A nanobody against 6-carboxy-5,6,7,8-tetrahydropterin synthase

We start with a 122-residue nanobody that sits against a largely helical face of its target, 6-carboxy-5,6,7,8-tetrahydropterin synthase from an unclassified Candidatus Omnitrophota bacterium. All structures and binding effects here are computed rather than measured, so they may be mistaken.

Here is the target: MPEQFTIRVETRFEAAHNLREYKGAPEPLHGHSWKVEAKFLCQKLDHESIGIDYVHVQKAIRALGARFDHQYMNEIPPFDKVNPTSENVAQWFFEALDRPEIRQNAKLAEVVVWEGPEAYVSYSRR

And here is the starting binder: EVKLVESGGGLVQPGGSLRLSCAASGFTDSPDFMAWYRQTPGKQRDLVADIIMGFIPFYGDSVKGRFTISRDNTKNTVYLQMNSLKPEDTAVYYCTAVLVDDDGDGKVIKSWGQGTQVTVSS

Predicted structure:
Amino acid sequence: MPEQFTIRVETRFEAAHNLREYKGAPEPLHGHSWKVEAKFLCQKLDHESIGIDYVHVQKAIRALGARFDHQYMNEIPPFDKVNPTSENVAQWFFEALDRPEIRQNAKLAEVVVWEGPEAYVSYSRR
Amino acid sequence: EVKLVESGGGLVQPGGSLRLSCAASGFTDSPDFMAWYRQTPGKQRDLVADIIMGFIPFYGDSVKGRFTISRDNTKNTVYLQMNSLKPEDTAVYYCTAVLVDDDGDGKVIKSWGQGTQVTVSS
Repeated sequence: MPEQFTIRVETRFEAAHNLREYKGAPEPLHGHSWKVEAKFLCQKLDHESIGIDYVHVQKAIRALGARFDHQYMNEIPPFDKVNPTSENVAQWFFEALDRPEIRQNAKLAEVVVWEGPEAYVSYSRR
Repeated sequence: EVKLVESGGGLVQPGGSLRLSCAASGFTDSPDFMAWYRQTPGKQRDLVADIIMGFIPFYGDSVKGRFTISRDNTKNTVYLQMNSLKPEDTAVYYCTAVLVDDDGDGKVIKSWGQGTQVTVSS
């Protein structure tokens, strides 16, 4: 098996959200310090000995995070229709990042979302 | 001096089409995302569509399937193609652009245009 390189990037943002239905009722509005990490795997380096342009992927994850920064997530698509759970946020970030223009010749392996410092949700595809 | 200039608004019949343009200048780098909002009198601005890094579009539910956002990255210009227009689409449409500055402090540079009126009526 060829060697494998791992590139990890992250972003943080401050956003409010609530679940529209939780135990039969809307959840009260509350804010979090969100952290989102993405893990890219690469087996090949380009002609400049670079597996992935991490500056480019870092800009991408930060731009996605900035979309929600200091916002009420429930008003921003897709969360105007879909509850902004950590699971749905992780999947959204994964799907937004899993594009050839971003990952190039790397594979997006995992997105991890924290709503606080002690617990996370991880989303991946096999 | 960041500057956004909207154009392409006007009067159109229901079912018609318009194409809005917004040219961004004065940013130190290409904006990380650009967006269209709209506002009717007495209401808050609503997000219509945005496009992240010029190729990741998102749409509000009321316009999905009818509106298309796109961006010419070489000109820092964003477009909103509006098809199948309805009277409910009547609003002032505002462009915004955001650059997340990574130079040590992560500043967000955000700017708004002056707005362009879209009126859909018989």

Numbering runs sequentially along each chain, not by an antibody scheme. In the binder's CDR1, Asp29 and Asp32 form salt bridges with target Lys59, while Phe33 rests on target Ala66 and Arg67. In CDR2, Asp50 pairs with that same arginine, and Ile52, Met53, Phe55, Ile56 and Phe58 spread a hydrophobic surface across the helices. Each mutant carries swaps in the binder and is compared with the best design so far, the incumbent.

We begin with Ile56Leu/Tyr59Phe. Ile56 lies against target Arg99, and Tyr59 just grazes target Pro77. Predicted binding is essentially unchanged, so the starting design stays. The leucine keeps Arg99 and adds target Ala96, while the phenylalanine still grazes the proline. Both swaps seem conservative enough to be tolerated.

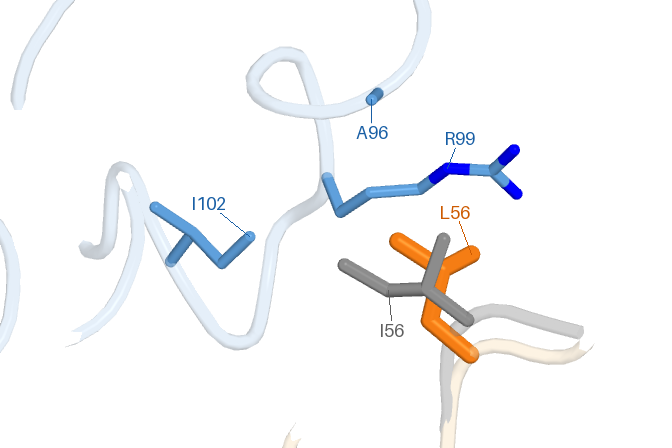
Ile56Leu, with the old side chain gray, the new one orange, and target Ala96, Arg99 and Ile102 blue. These views use one predicted model apiece and draw its polar contacts as dashes; the text counts only contacts that most of the models share.

Asp32Ile/Ile56Leu repeats the leucine and replaces an aspartate that pairs with target Lys59 and touches Ala63. Again, predicted binding is about unchanged. Ile32 lies against target Lys59, Arg62 and Ala63, so nonpolar contact may offset the lost salt bridge. Elsewhere, binder Phe33 leaves target Ala66, and binder Asp61 nears the like charge of target Asp80.

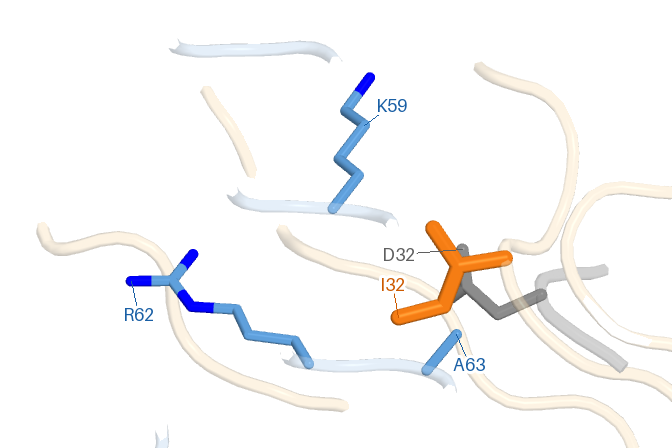
Asp32Ile beside target Lys59, Arg62 and Ala63.

In Met53Lys/Asp102Trp, the methionine starts out on target Lys59 and Ala60, and the CDR3 aspartate brushes target Lys59 and Arg62. Predicted binding is sharply reduced, and no reliable pose emerges. A new lysine beside the target's lysine could be repelled, though the bulky tryptophan may also contribute.

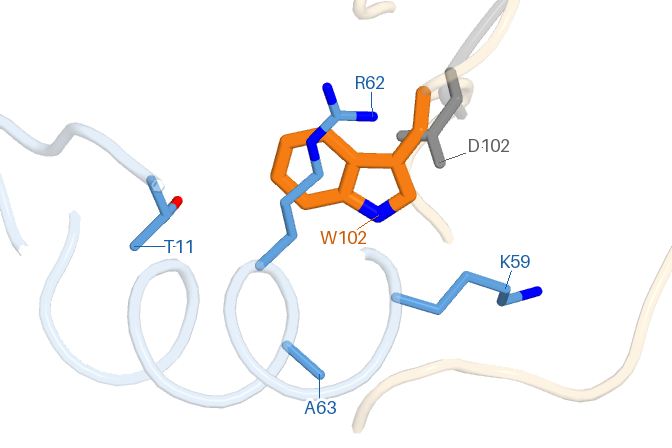
Asp102Trp, laid onto the incumbent's pose, with target Lys59, Arg62 and Ala63.

Phe55Gly/Asp102Pro changes that aspartate again and removes the ring resting on target Glu101 and Ile102. The result is a large reduction in predicted binding, with no dependable placement. Glycine leaves nothing to cover the isoleucine, and either swap might reshape its loop.

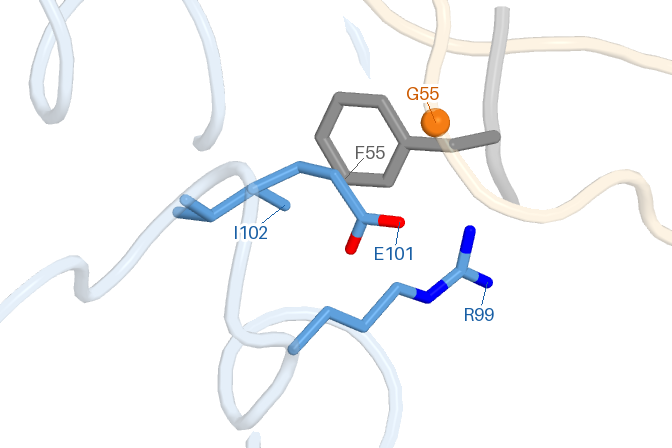
Phe55Gly near target Arg99, Glu101 and Ile102.

Phe55Arg/Phe58Leu replaces two rings, the one on target Glu101 and Ile102 and the one on target Arg67 and Trp92. Predicted binding is greatly reduced, and the pose is uncertain. Arginine could in principle pair with the glutamate, but any such gain seems outweighed by the loss of aromatic packing.

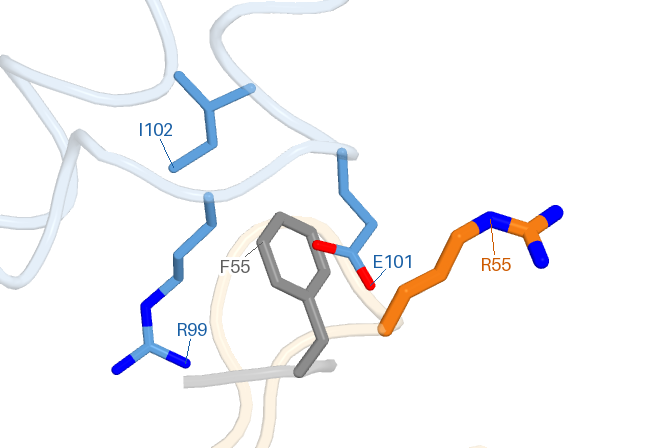
Phe55Arg with target Arg99, Glu101 and Ile102.

Next comes Met53Thr/Ile56Leu, which shortens the side chain on target Lys59 and Ala60 and brings back leucine beside target Arg99. Predicted binding is strongly reduced, leaving no trustworthy contacts to inspect. Since the leucine is tolerated in earlier mutants, suspicion falls on threonine, which is polar and lacks methionine's reach.

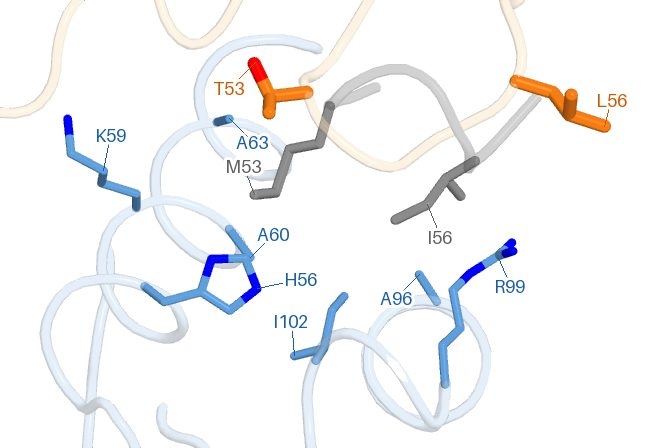
Met53Thr and Ile56Leu amid target Lys59, Ala60, Ala96 and Arg99.

Asp50Ile/Ile56Leu combines the same leucine with a swap of the aspartate that pairs with target Arg67. Here predicted binding is heavily reduced, and the binder finds no convincing position. The likely cause is Ile50, which offers the arginine neither a countercharge nor a side-chain hydrogen bond.

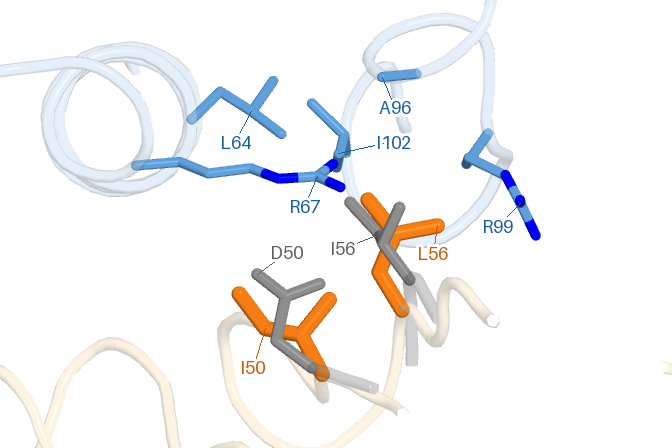
Asp50Ile and Ile56Leu with target Leu64, Arg67, Ala96 and Arg99.

With Met53Ile/Asp102Leu, branched hydrophobic residues replace the methionine on target Lys59 and Ala60 and the aspartate skimming target Lys59 and Arg62. Predicted binding is much reduced, without a clear pose. Hydrophobicity alone may not suffice at binder position 53, although the two swaps are not separated here.

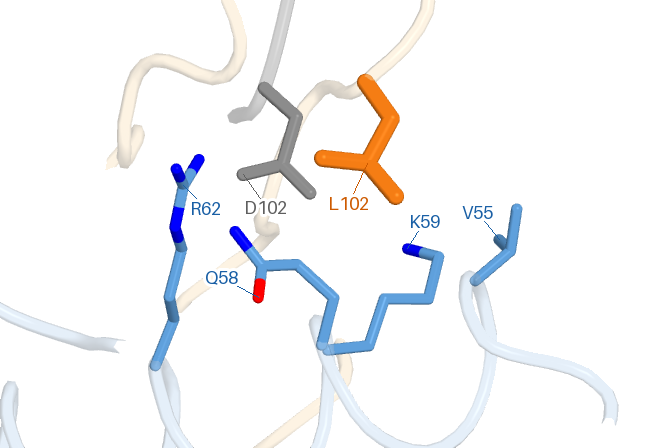
Asp102Leu beside target Val55, Gln58, Lys59 and Arg62.

Asp50Gln/Phe58Leu alters two neighbors of target Arg67: its salt-bridge partner and the ring that also meets target Trp92. Predicted binding is reduced. Gln50 hydrogen-bonds to the arginine, Leu58 keeps only the tryptophan, and binder Phe55 picks up target His56. A neutral partner and a smaller side chain probably hold Arg67 less well.

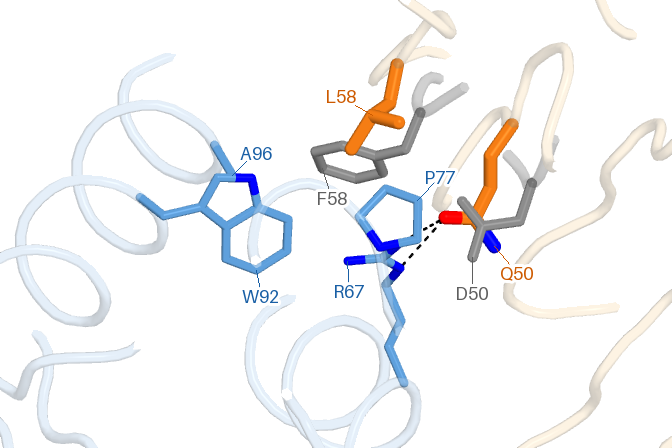
Asp50Gln and Phe58Leu with target Arg67, Pro77, Trp92 and Ala96.

Asp50Trp/Ile56Asp takes the acid away from target Arg67 and places one where isoleucine meets target Arg99. We see predicted binding severely reduced, with no settled pose. Tryptophan may crowd the site as well as removing the charge pair, and the new aspartate apparently cannot compensate.

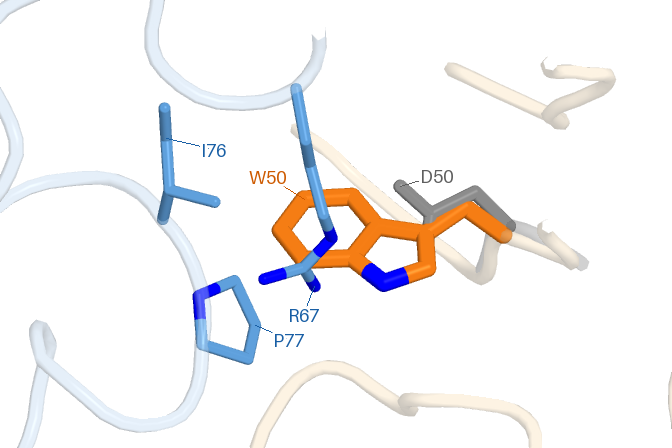
Asp50Trp, superimposed on the incumbent's pose, near target Arg67, Ile76 and Pro77.

Asp50Gln/Asp102Leu removes two acids, one paired with target Arg67 and one loosely beside target Lys59 and Arg62. This reduces predicted binding. Gln50 again hydrogen-bonds to Arg67, Leu102 settles against Lys59 and Arg62, and binder Phe58 gains target Leu64. Both glutamine mutants lose ground, which points to the missing charge at position 50. Because Leu102 permits a pose here, Met53Ile also looks the likelier cause of the earlier large loss.

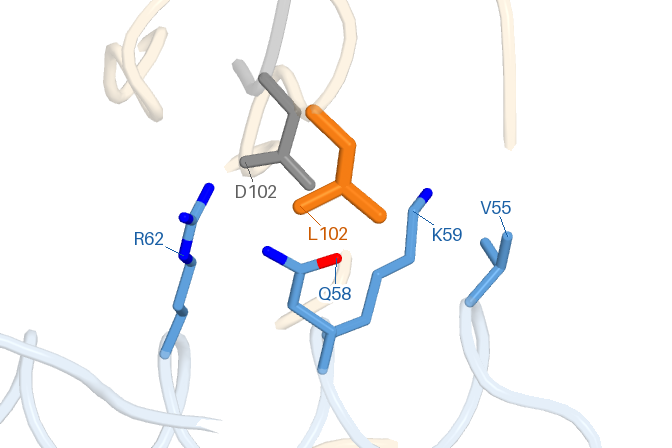
Asp102Leu among target Val55, Gln58, Lys59 and Arg62.

Now take Asp50Tyr/Met53Arg, changing the partner of target Arg67 and the residue on target Lys59 and Ala60. Predicted binding is reduced by a wide margin, and the complex cannot be placed with confidence. A lost salt bridge and a positive charge near the lysine are both plausible causes.

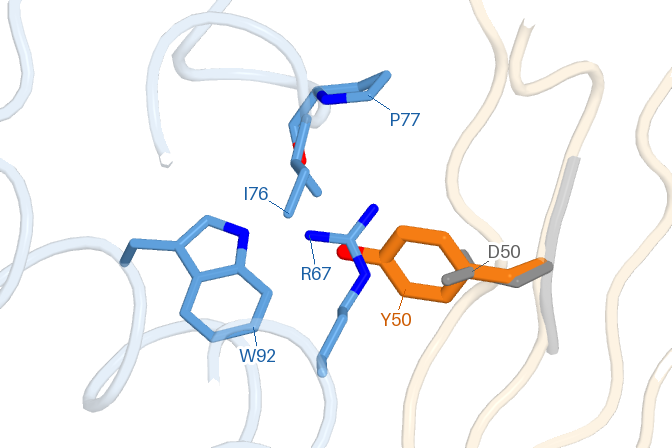
Asp50Tyr, laid onto the incumbent's pose, with target Arg67, Ile76, Pro77 and Trp92.

Ile56Trp/Phe58Tyr enlarges the residue on target Arg99 and adds a hydroxyl to the ring on target Arg67 and Trp92. The pair leaves predicted binding steeply reduced and gives no credible pose. Tryptophan is much the bigger change and may not fit, but this mutant does not isolate it.

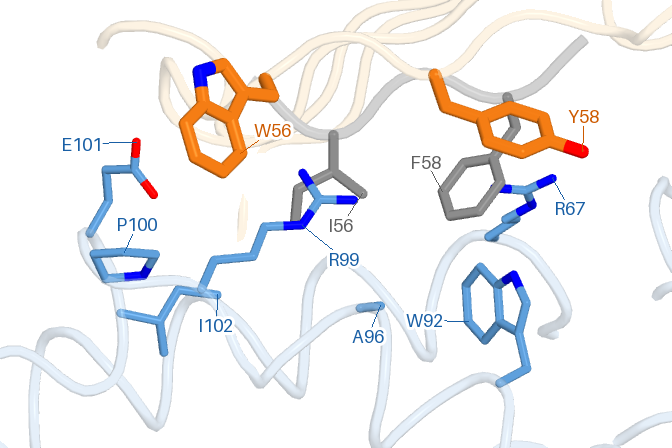
Ile56Trp and Phe58Tyr near target Arg67, Trp92, Arg99 and Ile102.

Ile52Val/Gly106His trims a side chain touching target Ala63, Leu64 and Arg67, and replaces a CDR3 glycine that has no consistent contact. Predicted binding is improved, and this mutant becomes the incumbent. Val52 keeps the same neighbors, His106 lightly brushes target Arg62, and binder Phe58 gains target Leu64. The smaller valine may let CDR2 settle closer, but these modest changes do not reveal which swap helps.

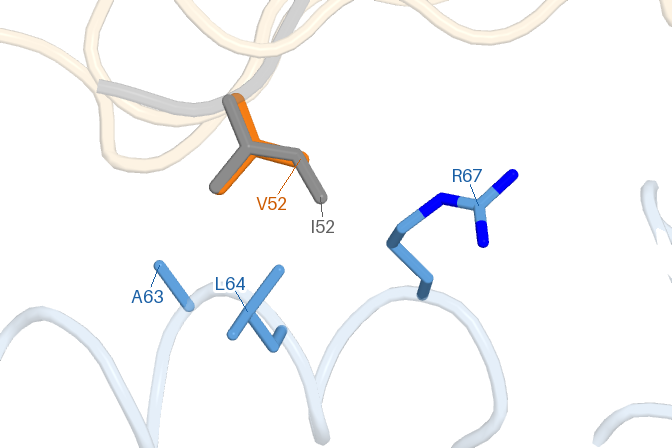
Ile52Val against target Ala63, Leu64 and Arg67.

On that background, Asp50Pro/Phe58Gln replaces the acid paired with target Arg67 and the ring on target Leu64, Arg67 and Trp92. Predicted binding is drastically reduced, with no reliable arrangement of the chains. The arginine probably loses both partners, and proline may also distort the binder's backbone.

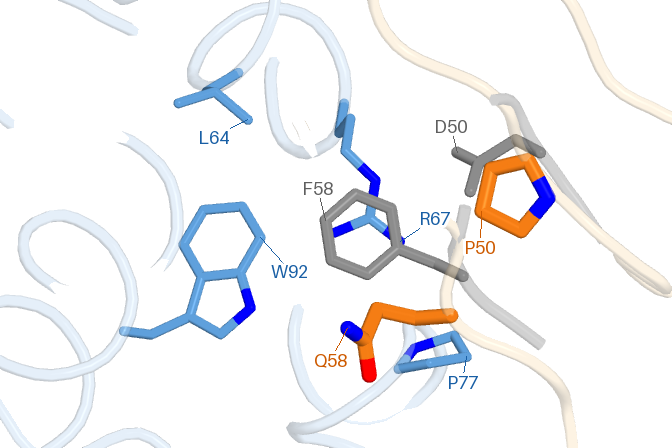
Asp50Pro and Phe58Gln, overlaid on the incumbent's pose, with target Leu64, Arg67, Pro77 and Trp92.

Phe33Trp/Phe55Tyr keeps both positions aromatic. In the incumbent, Phe33 meets target Ala66 and Arg67, and Phe55 meets target Arg99, Glu101 and Ile102. Predicted binding is roughly unchanged, so neither swap is kept. Tyr55 hydrogen-bonds to target His56 while retaining Glu101 and Ile102, but Trp33 hardly reaches Arg67 and binder Val52 loses it. Gains and losses may cancel.

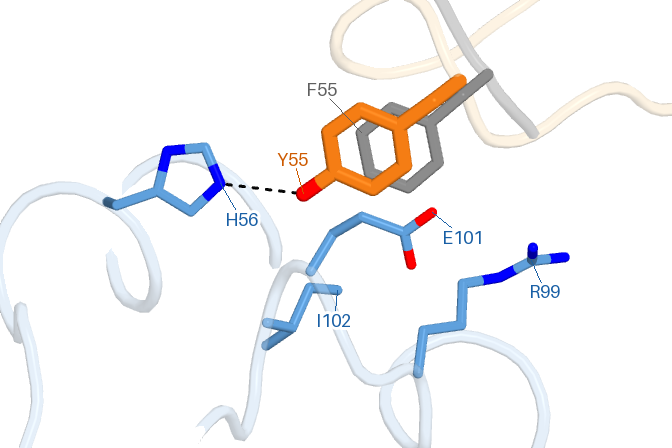
Phe55Tyr beside target His56, Arg99, Glu101 and Ile102.

Phe33Asn/Phe58Tyr puts a small amide in place of the ring on target Ala66 and Arg67, and adds a hydroxyl to the ring on target Leu64, Arg67 and Trp92. Predicted binding is improved, and both swaps are kept. Asn33 touches target Ala63 and hydrogen-bonds to its backbone, while Tyr58 holds Arg67 and Trp92 but not Leu64. Binder Asp32 shifts its packing from Ala63 to target Lys59, binder Leu47 meets target Ile76, and the backbone of binder Val100 hydrogen-bonds to Lys59. A small reseating may explain the gain, though neither swap can claim it alone. Tyrosine's presence here also suggests that Trp56 drives the loss in Ile56Trp/Phe58Tyr.

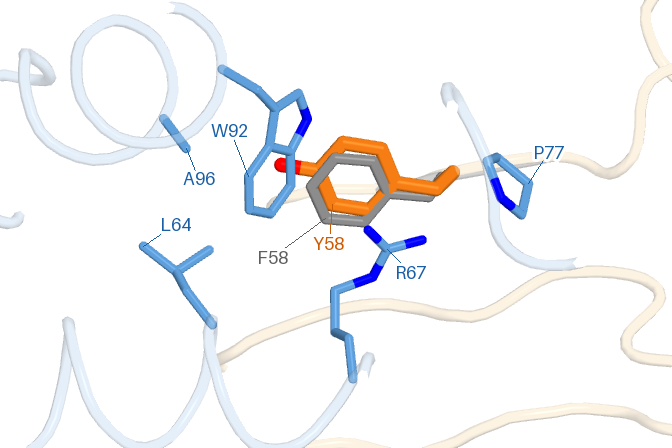
Phe58Tyr with target Leu64, Arg67, Pro77, Trp92 and Ala96.

The best design overall therefore carries Phe33Asn/Ile52Val/Phe58Tyr/Gly106His. Its predicted binding is greatly improved over the start, and its modelled interface is moderately confident.

Here is its sequence: EVKLVESGGGLVQPGGSLRLSCAASGFTDSPDNMAWYRQTPGKQRDLVADIVMGFIPYYGDSVKGRFTISRDNTKNTVYLQMNSLKPEDTAVYYCTAVLVDDDGDHKVIKSWGQGTQVTVSS

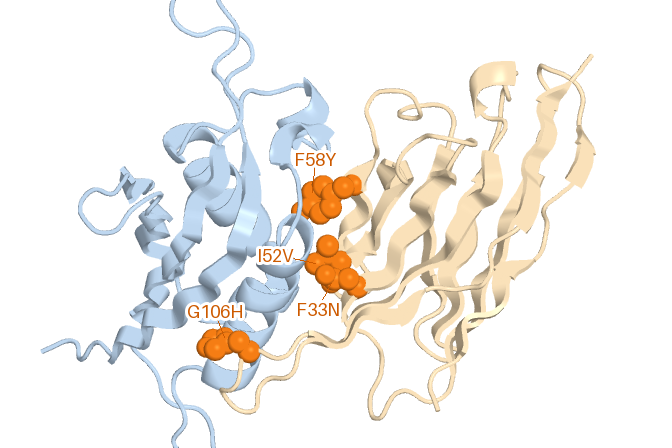
The whole final complex, with the target pale blue, the binder pale orange and the side chains that differ from the start as orange spheres.

So what does this target want from a binder? The predictions favor an interface built around target Arg67, with binder Asp50 supplying the countercharge, a small hydrophobic residue at 52, and an aromatic ring at 58 that also reaches target Trp92. Along the rest of the binder's CDR2, they favor flexible methionine at 53, phenylalanine or tyrosine at 55, and isoleucine or leucine at 56. Binder position 32 seems more forgiving. Asn33 is favored together with Tyr58, and Val52 together with His106, which ends up against target Arg62.

The predictions argue against removing the charge at binder position 50, putting branched or positive side chains at 53, giving up the rings at 55 and 58, or placing a very bulky or acidic residue at 56. Because every mutant carries a pair of swaps, each of these single-position preferences remains an inference.